Designing a minibinder for a bacterial DUF2314 protein

The target, a bacterial DUF2314 domain-containing protein, presents a surface where aromatic rings and prolines lie among charged and polar groups. A binder must cover the greasy parts while compensating any polar group it strips of water. The structures and binding changes described here are all computed rather than measured.

The target sequence is: MQFACINEDCWQLRDAELAHPGLPLTGEIPSLSTRTSLKPGDAVRIILEIALEDEKGEQRVEWERGFVIVAEVVDDKYIGILDFQPACLKPDQDDTYLCFGAEIPFAAQHVIDIDHPPEDYVEWQLEQPPERIWYRR

The starting design, a 79-residue helical minibinder, is: MKKKFDFEEFIEEIGETEDEFSETFGKILTKYLEWRARHFYDEVDEDDLDEEEIIESLYDAFEDFYEFVKKRAKKRKKR

In silico complex, binder last:
Amino acid sequence: MQFACINEDCWQLRDAELAHPGLPLTGEIPSLSTRTSLKPGDAVRIILEIALEDEKGEQRVEWERGFVIVAEVVDDKYIGILDFQPACLKPDQDDTYLCFGAEIPFAAQHVIDIDHPPEDYVEWQLEQPPERIWYRR
Amino acid sequence: MKKKFDFEEFIEEIGETEDEFSETFGKILTKYLEWRARHFYDEVDEDDLDEEEIIESLYDAFEDFYEFVKKRAKKRKKR
């Protein structure tokens, strides 16, 4: 499984174990043991780094925090379902992979928080076909 | 001009789909929104909590979920 790479995919997940200036609540993340023991239905908070192009054609990187619901455990990695719409992206554009319901490949290094959403919601969401299917499994 | 979410109009639209999405959505909506609201405080200083900002954040979360559910209902009708 390959992760998203900002140079190739225009987005990626931030490594939560690396220092990042200006990121609130970055000092304490769940233990590695906890982050490697996730099951389908768990929710993880991640940080998206999204490459955007301004009106002058200059590239900038925006970041957004949000939840991903674990859908599948693949060896030591995960496929999750994005549980929010990135505010900096328009969902109707054809070339935009990131949207509510898209598959997100991730690993323990990307997890900054863990929670458990309502069981009924998780069951419903995981029965839905993904809005985007990750192609580099 | 930001379109305000009309809760009653939304309930009517969901009722018109007459499928498992409409039925399941009603059961889980409150629980899901409560879960999403609980994590709003990670983004707002507790000493500076503004009731209007909290309400706007909940509206945004609900709108995201609503659009997702609506899109899925359309796909099911195409099958």

Mutations are always in the binder, and each mutant is built on and compared with the baseline, the best design so far.

The first mutant changes arginine 38 and glutamate 43, both in helix 2, to glutamine. Their original contacts are unknown because the starting design cannot be placed reliably on the target. Predicted binding is about unchanged. Removing these opposite charges leaves the placement uncertain, and the baseline stays.

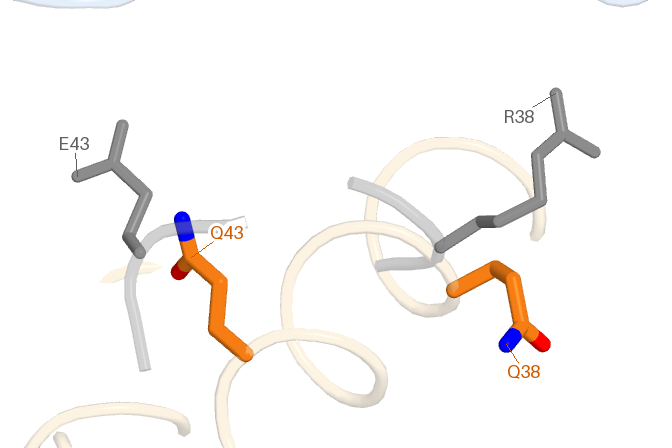
Arginine 38 and glutamate 43 to glutamine are shown with the old binder laid onto the new pose, old side chains gray and new ones orange, with no target residue (otherwise blue) near enough to draw. Throughout, dashed lines are the polar contacts of just the one model drawn; a bond that most other predictions lack is treated as absent in the text.

Next come isoleucine 28 to methionine and arginine 36 to isoleucine, also in helix 2 and without known partners. The model expects binding to hold. Met28 lies against the target's Asp120, Tyr121 and Trp124, and Ile36 grazes its Phe67, but these contacts bring no clear gain and neither mutation is kept.

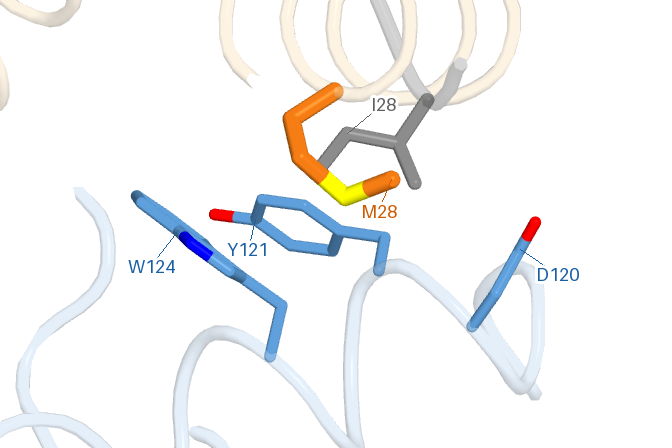
Isoleucine 28 to methionine is shown with target Asp120, Tyr121 and Trp124.

Isoleucine 28 to valine and tryptophan 35 to tyrosine shrink two side chains on the same unplaced helix. Predicted affinity comes out behind the baseline. Lost hydrophobic surface may be responsible, though there is no dependable pose to show it.

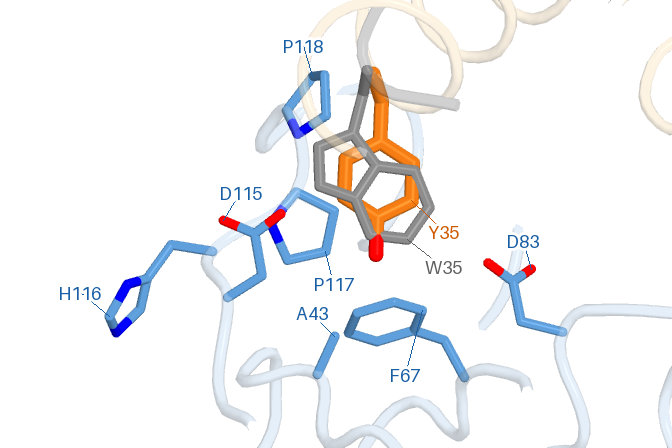
Tryptophan 35 to tyrosine is shown with target Phe67, Asp83, Asp115 and Pro118.

In helix 3, where partners are likewise unknown, the next mutant takes aspartate 60 to lysine and phenylalanine 68 to tyrosine. According to the model, this increases binding. Lys60 hydrogen bonds to the backbone of target Gln85 and touches Ala87. Tyr68 nestles among the target's Phe100, Gly101, Trp124, Gln125 and Glu131, hydrogen bonding to Gln125. Either polar contact could help fix the helix in place, and both mutations enter the baseline.

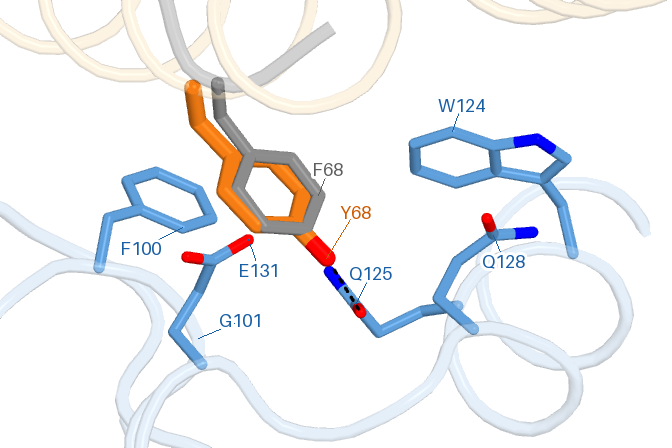
Phenylalanine 68 to tyrosine is shown with target Phe100, Trp124, Gln125 and Glu131.

Aspartate 64 to leucine and valine 69 to tyrosine also alter helix 3. Asp64 hydrogen bonds to the target's Gln85 backbone and touches its Phe100, while Val69 rests on its Trp124. The prediction is sharply reduced binding. The binder no longer has a reliable placement, perhaps because leucine cannot make the hydrogen bond, tyrosine crowds the tryptophan, or both.

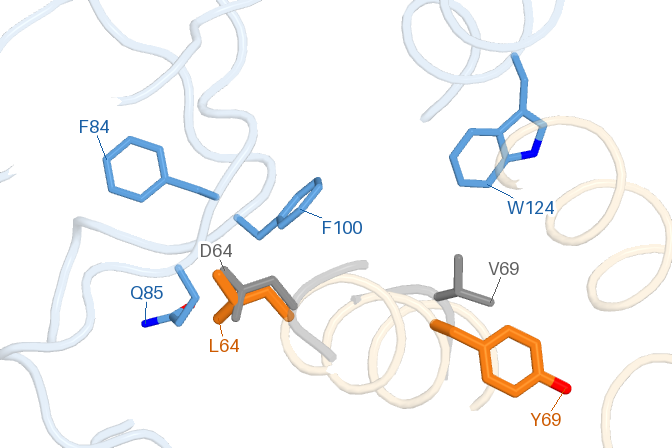
Aspartate 64 to leucine and valine 69 to tyrosine are laid onto the earlier pose, with target Gln85, Phe100 and Trp124.

Tyrosine 32 to isoleucine is paired with arginine 72 to isoleucine. Tyr32, in helix 2, hydrogen bonds to target Asp83 and lies against Tyr121. Arg72, in helix 3, bonds to the target's Pro129 backbone and forms a salt bridge with its Glu131. Predicted binding is greatly weakened. The pose becomes uncertain, plausibly because each helix loses a polar anchor.

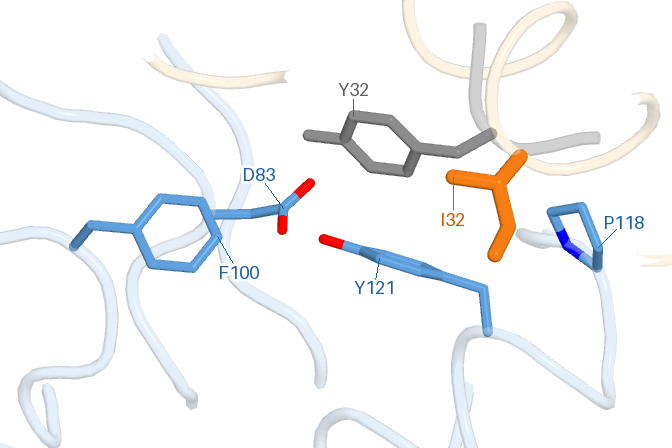
Tyrosine 32 to isoleucine is shown with target Asp83, Phe100, Pro118 and Tyr121.

Lysine 31 to asparagine comes with aspartate 64 to isoleucine. Lys31, in helix 2, touches target Pro118 and pairs with Asp120, while Asp64 holds the target's Gln85 backbone. The model expects binding to fall. Both replacements keep their packing but lose the polar interaction, and binder Lys60 lets go too. A new salt bridge from binder Lys71 to target Glu131 apparently cannot compensate.

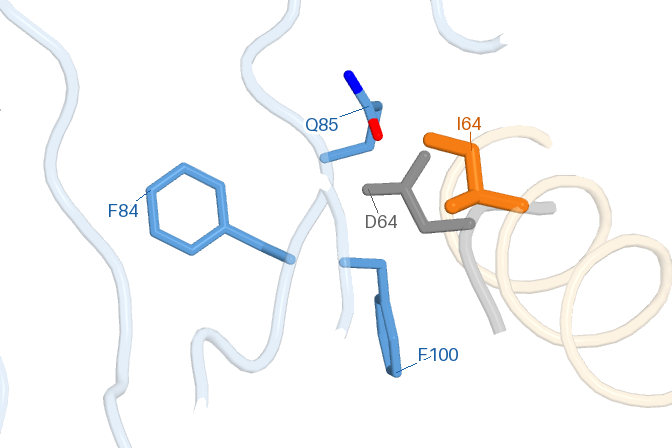
Aspartate 64 to isoleucine is shown with target Phe84, Gln85 and Phe100.

Lysine 31 to glutamate reverses the charge facing target Asp120, and lysine 71 to arginine alters a helix 3 residue that only brushes target Glu131. Predicted affinity comes out about even, so the baseline stands. Glu31 still touches target Pro118 but sits near a like charge, while Arg71 hydrogen bonds to the target's Phe100 backbone. A gain may be cancelling a loss.

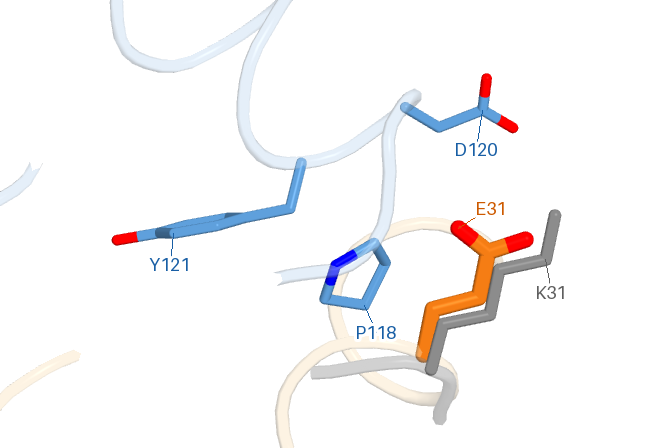
Lysine 31 to glutamate is shown with target Pro118, Asp120 and Tyr121.

Lysine 60 to arginine and arginine 72 to glutamate change the residues meeting target Gln85 and Ala87, and target Pro129 and Glu131, respectively. In the model, this decreases binding. Arg60 keeps only the Ala87 contact, Glu72 faces the negative Glu131, and binder Asp64 loses its hydrogen bond. Repulsion and lost backbone bonds probably both contribute.

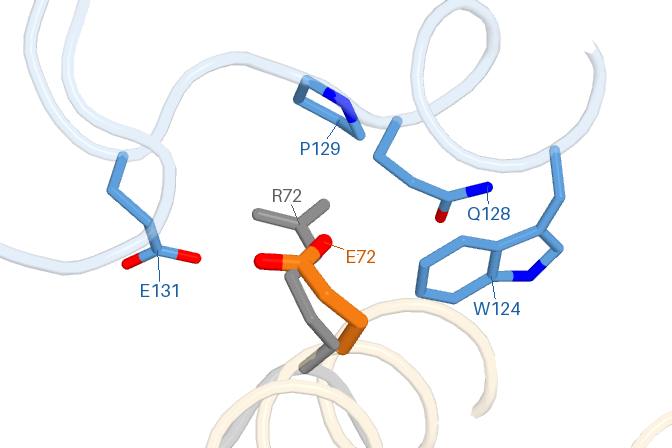
Arginine 72 to glutamate is shown with target Trp124, Gln128, Pro129 and Glu131.

Glutamate 8 to aspartate affects a helix 1 residue with no lasting target contact, and lysine 60 to tyrosine replaces the partner of target Gln85 and Ala87. The predicted effect is reduced binding. Neither new residue engages the target steadily, and binder Arg72 stops packing against target Pro129. Losing the lysine's contacts is a likely cause, although aspartate may also destabilize helix 1.

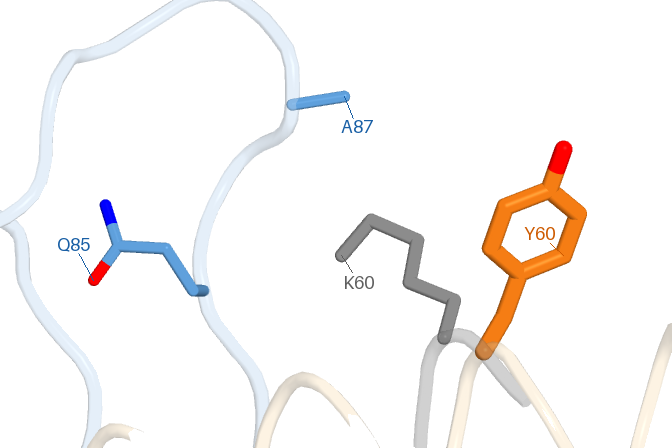
Lysine 60 to tyrosine is shown with target Gln85 and Ala87.

Back in helix 2 are arginine 36 to lysine and histidine 39 to isoleucine. Arg36 engages both the backbone and the charge of target Asp83. His39 hydrogen bonds to target Arg45 and Asp115 and touches Phe67. Predicted binding is greatly improved, and both mutations join the baseline. Lys36 keeps the salt bridge, and Ile39 rests on Phe67. Nearby, binder Tyr32 gains a bond to the Asp83 backbone, Lys31 packs against target Asp120, and binder Trp35 trades target Asp115 for Asp83. The helix seems to seat better, despite the lost hydrogen bonds.

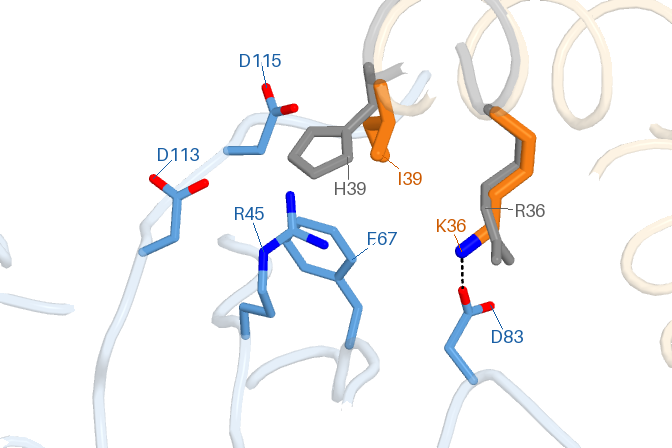
Arginine 36 to lysine and histidine 39 to isoleucine are shown with target Arg45, Phe67, Asp83 and Asp115.

Lysine 31 to leucine and tyrosine 32 to leucine replace the partners of target Asp120 and Asp83. The model expects binding to fall steeply. No trustworthy pose remains, suggesting that plain hydrocarbon is a poor substitute for the charged amine, the hydroxyl-bearing ring, or both.

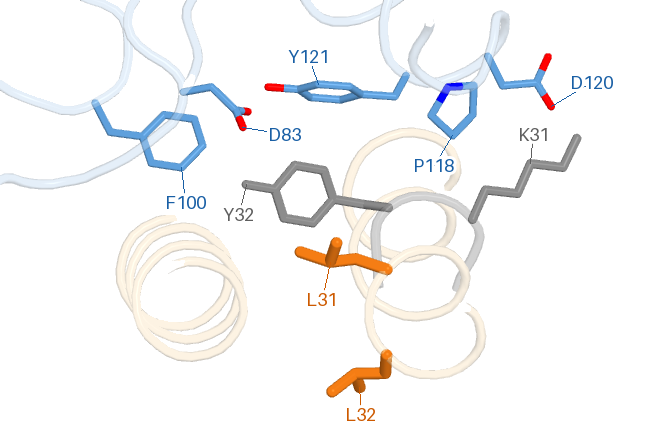
Lysine 31 and tyrosine 32 to leucine are laid onto the earlier pose, with target Asp83, Asp120 and Tyr121.

Lysine 27 to arginine and aspartate 47 to phenylalanine change helix 2 residues that have no steady partners. Predicted affinity comes out ahead, making this the baseline. Arg27 only skims target Asp120, whereas Phe47 lies against the target's Leu23, Pro24, Arg45 and Arg65. Binder Glu46 now touches Pro24, pairs with Arg45 and bonds backbone to backbone with target Leu25. The extended interface probably explains the gain, though neither mutation is tested alone.

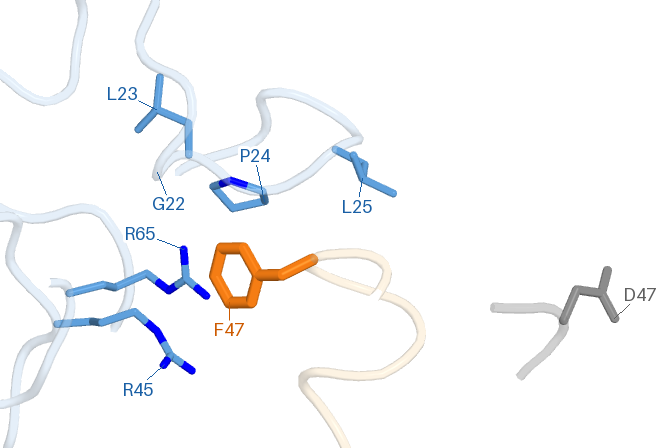
Aspartate 47 to phenylalanine is shown with the old binder laid onto the new pose, beside target Leu23, Pro24, Arg45 and Arg65.

Phenylalanine 25 to leucine and glutamate 46 to histidine follow in the same helix. Phe25 has no consistent target contact, while Glu46 meets target Pro24, Leu25 and Arg45 but sits near the like-charged Asp113. According to the model, binding decreases. Binder Leu25 reaches target Trp124, but His46 makes only glancing contact, and binder Phe47 slips off target Leu23 and Arg45. Loosening this end seems to outweigh the gains elsewhere.

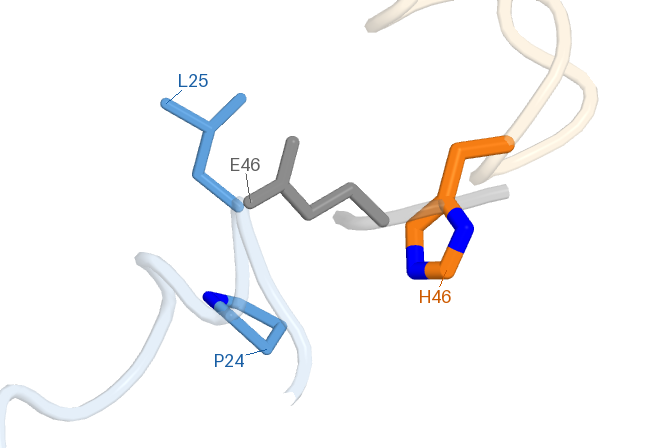
Glutamate 46 to histidine is shown with the old binder laid onto the new pose, beside target Pro24 and Leu25.

Glutamate 43 to aspartate and glutamate 53 to aspartate shorten two acids. Glu43 packs and pairs with target Arg45, while Glu53, in helix 3, has no regular partner. The prediction is essentially no effect on binding, and neither is kept. Asp53 stays unengaged and Asp43 retains the salt bridge, which may suffice even though binder Glu46 loses its own.

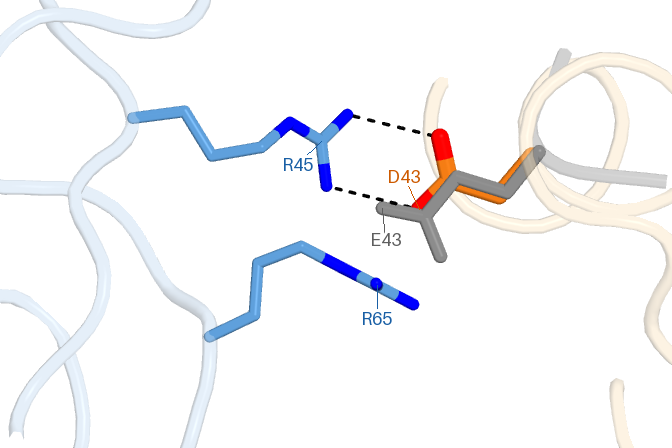
Glutamate 43 to aspartate is shown with target Arg45 and Arg65.

Tyrosine 32 to arginine replaces the ring against target Asp83 and Tyr121, and valine 69 to alanine trims the side chain on target Trp124. Predicted binding is weakened. Yet Arg32 keeps both partners, forms a salt bridge with Asp83 and reaches target Phe100, and Ala69 still touches Trp124. These contacts do not explain the decline; the cost may lie in binder Lys31 losing target Asp120.

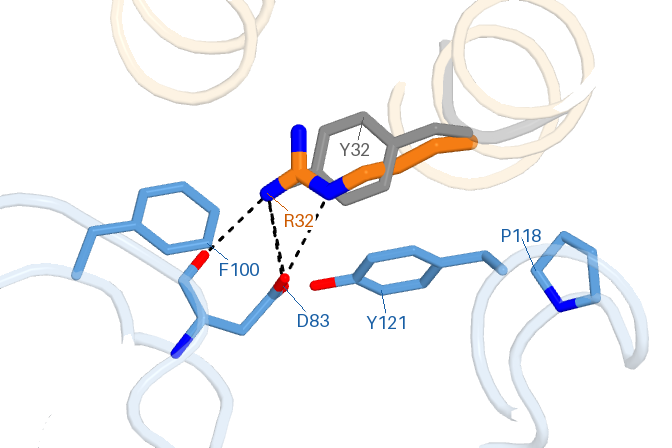
Tyrosine 32 to arginine is shown with target Asp83, Phe100, Pro118 and Tyr121.

Lysine 31 to leucine is now combined with glutamate 43 to aspartate, altering the salt-bridge partners of target Asp120 and Arg45. The model expects binding to fall a long way. Asp43 keeps its bridge, but Leu31 merely touches Asp120. Binder Tyr32 loses its bond to the target's Asp83 side chain, and binder Glu46 releases target Pro24 and Leu25. Since Asp43 is tolerated in an earlier mutant, suspicion falls on Leu31. The lost charge may not be the whole reason, given that Glu31 is tolerated alongside Arg71.

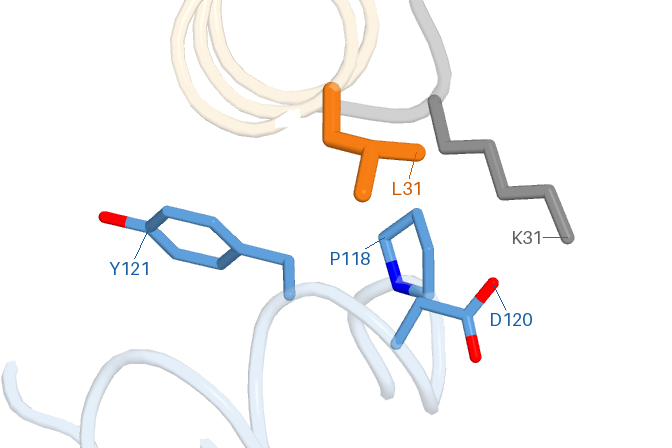
Lysine 31 to leucine is shown with target Pro118, Asp120 and Tyr121.

The best design overall carries Arg27, Lys36, Ile39, Phe47, Lys60 and Tyr68. It has a confidently modelled interface and is predicted to bind far better than the start.

Its sequence is: MKKKFDFEEFIEEIGETEDEFSETFGRILTKYLEWKARIFYDEVDEFDLDEEEIIESLYKAFEDFYEYVKKRAKKRKKR

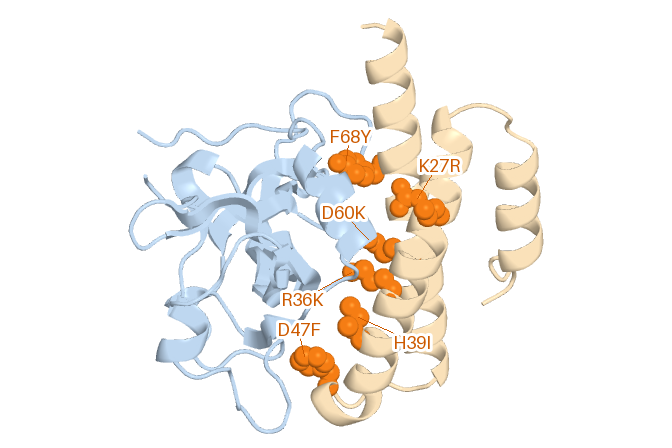
The final complex is shown with the target pale blue, the binder pale orange and side chains that differ from the start as orange spheres.

The predictions favor two helices that combine hydrophobic packing with well-placed polar groups. On binder helix 2, that means Ile28 against target Tyr121 and Trp124, Trp35 and Ile39 over target Phe67, and an aromatic residue at 47 by the target's Leu23 and Pro24. Around these, they favor lysines at 31 and 36 for target Asp120 and Asp83, tyrosine at 32 to hydrogen bond with Asp83, and acids at 43 and 46 facing target Arg45.

On binder helix 3, they favor Lys60 and Asp64 at the target's Gln85 backbone, Tyr68 and a compact Val69 by its Trp124, and a positive residue at 72 for its Glu131. Because mutations come in pairs, these individual preferences remain inferences. The clearest thing to avoid is swapping the polar anchors at binder positions 31, 32, 64 and 72 for leucine or isoleucine, since every mutant that does so is predicted to bind less well.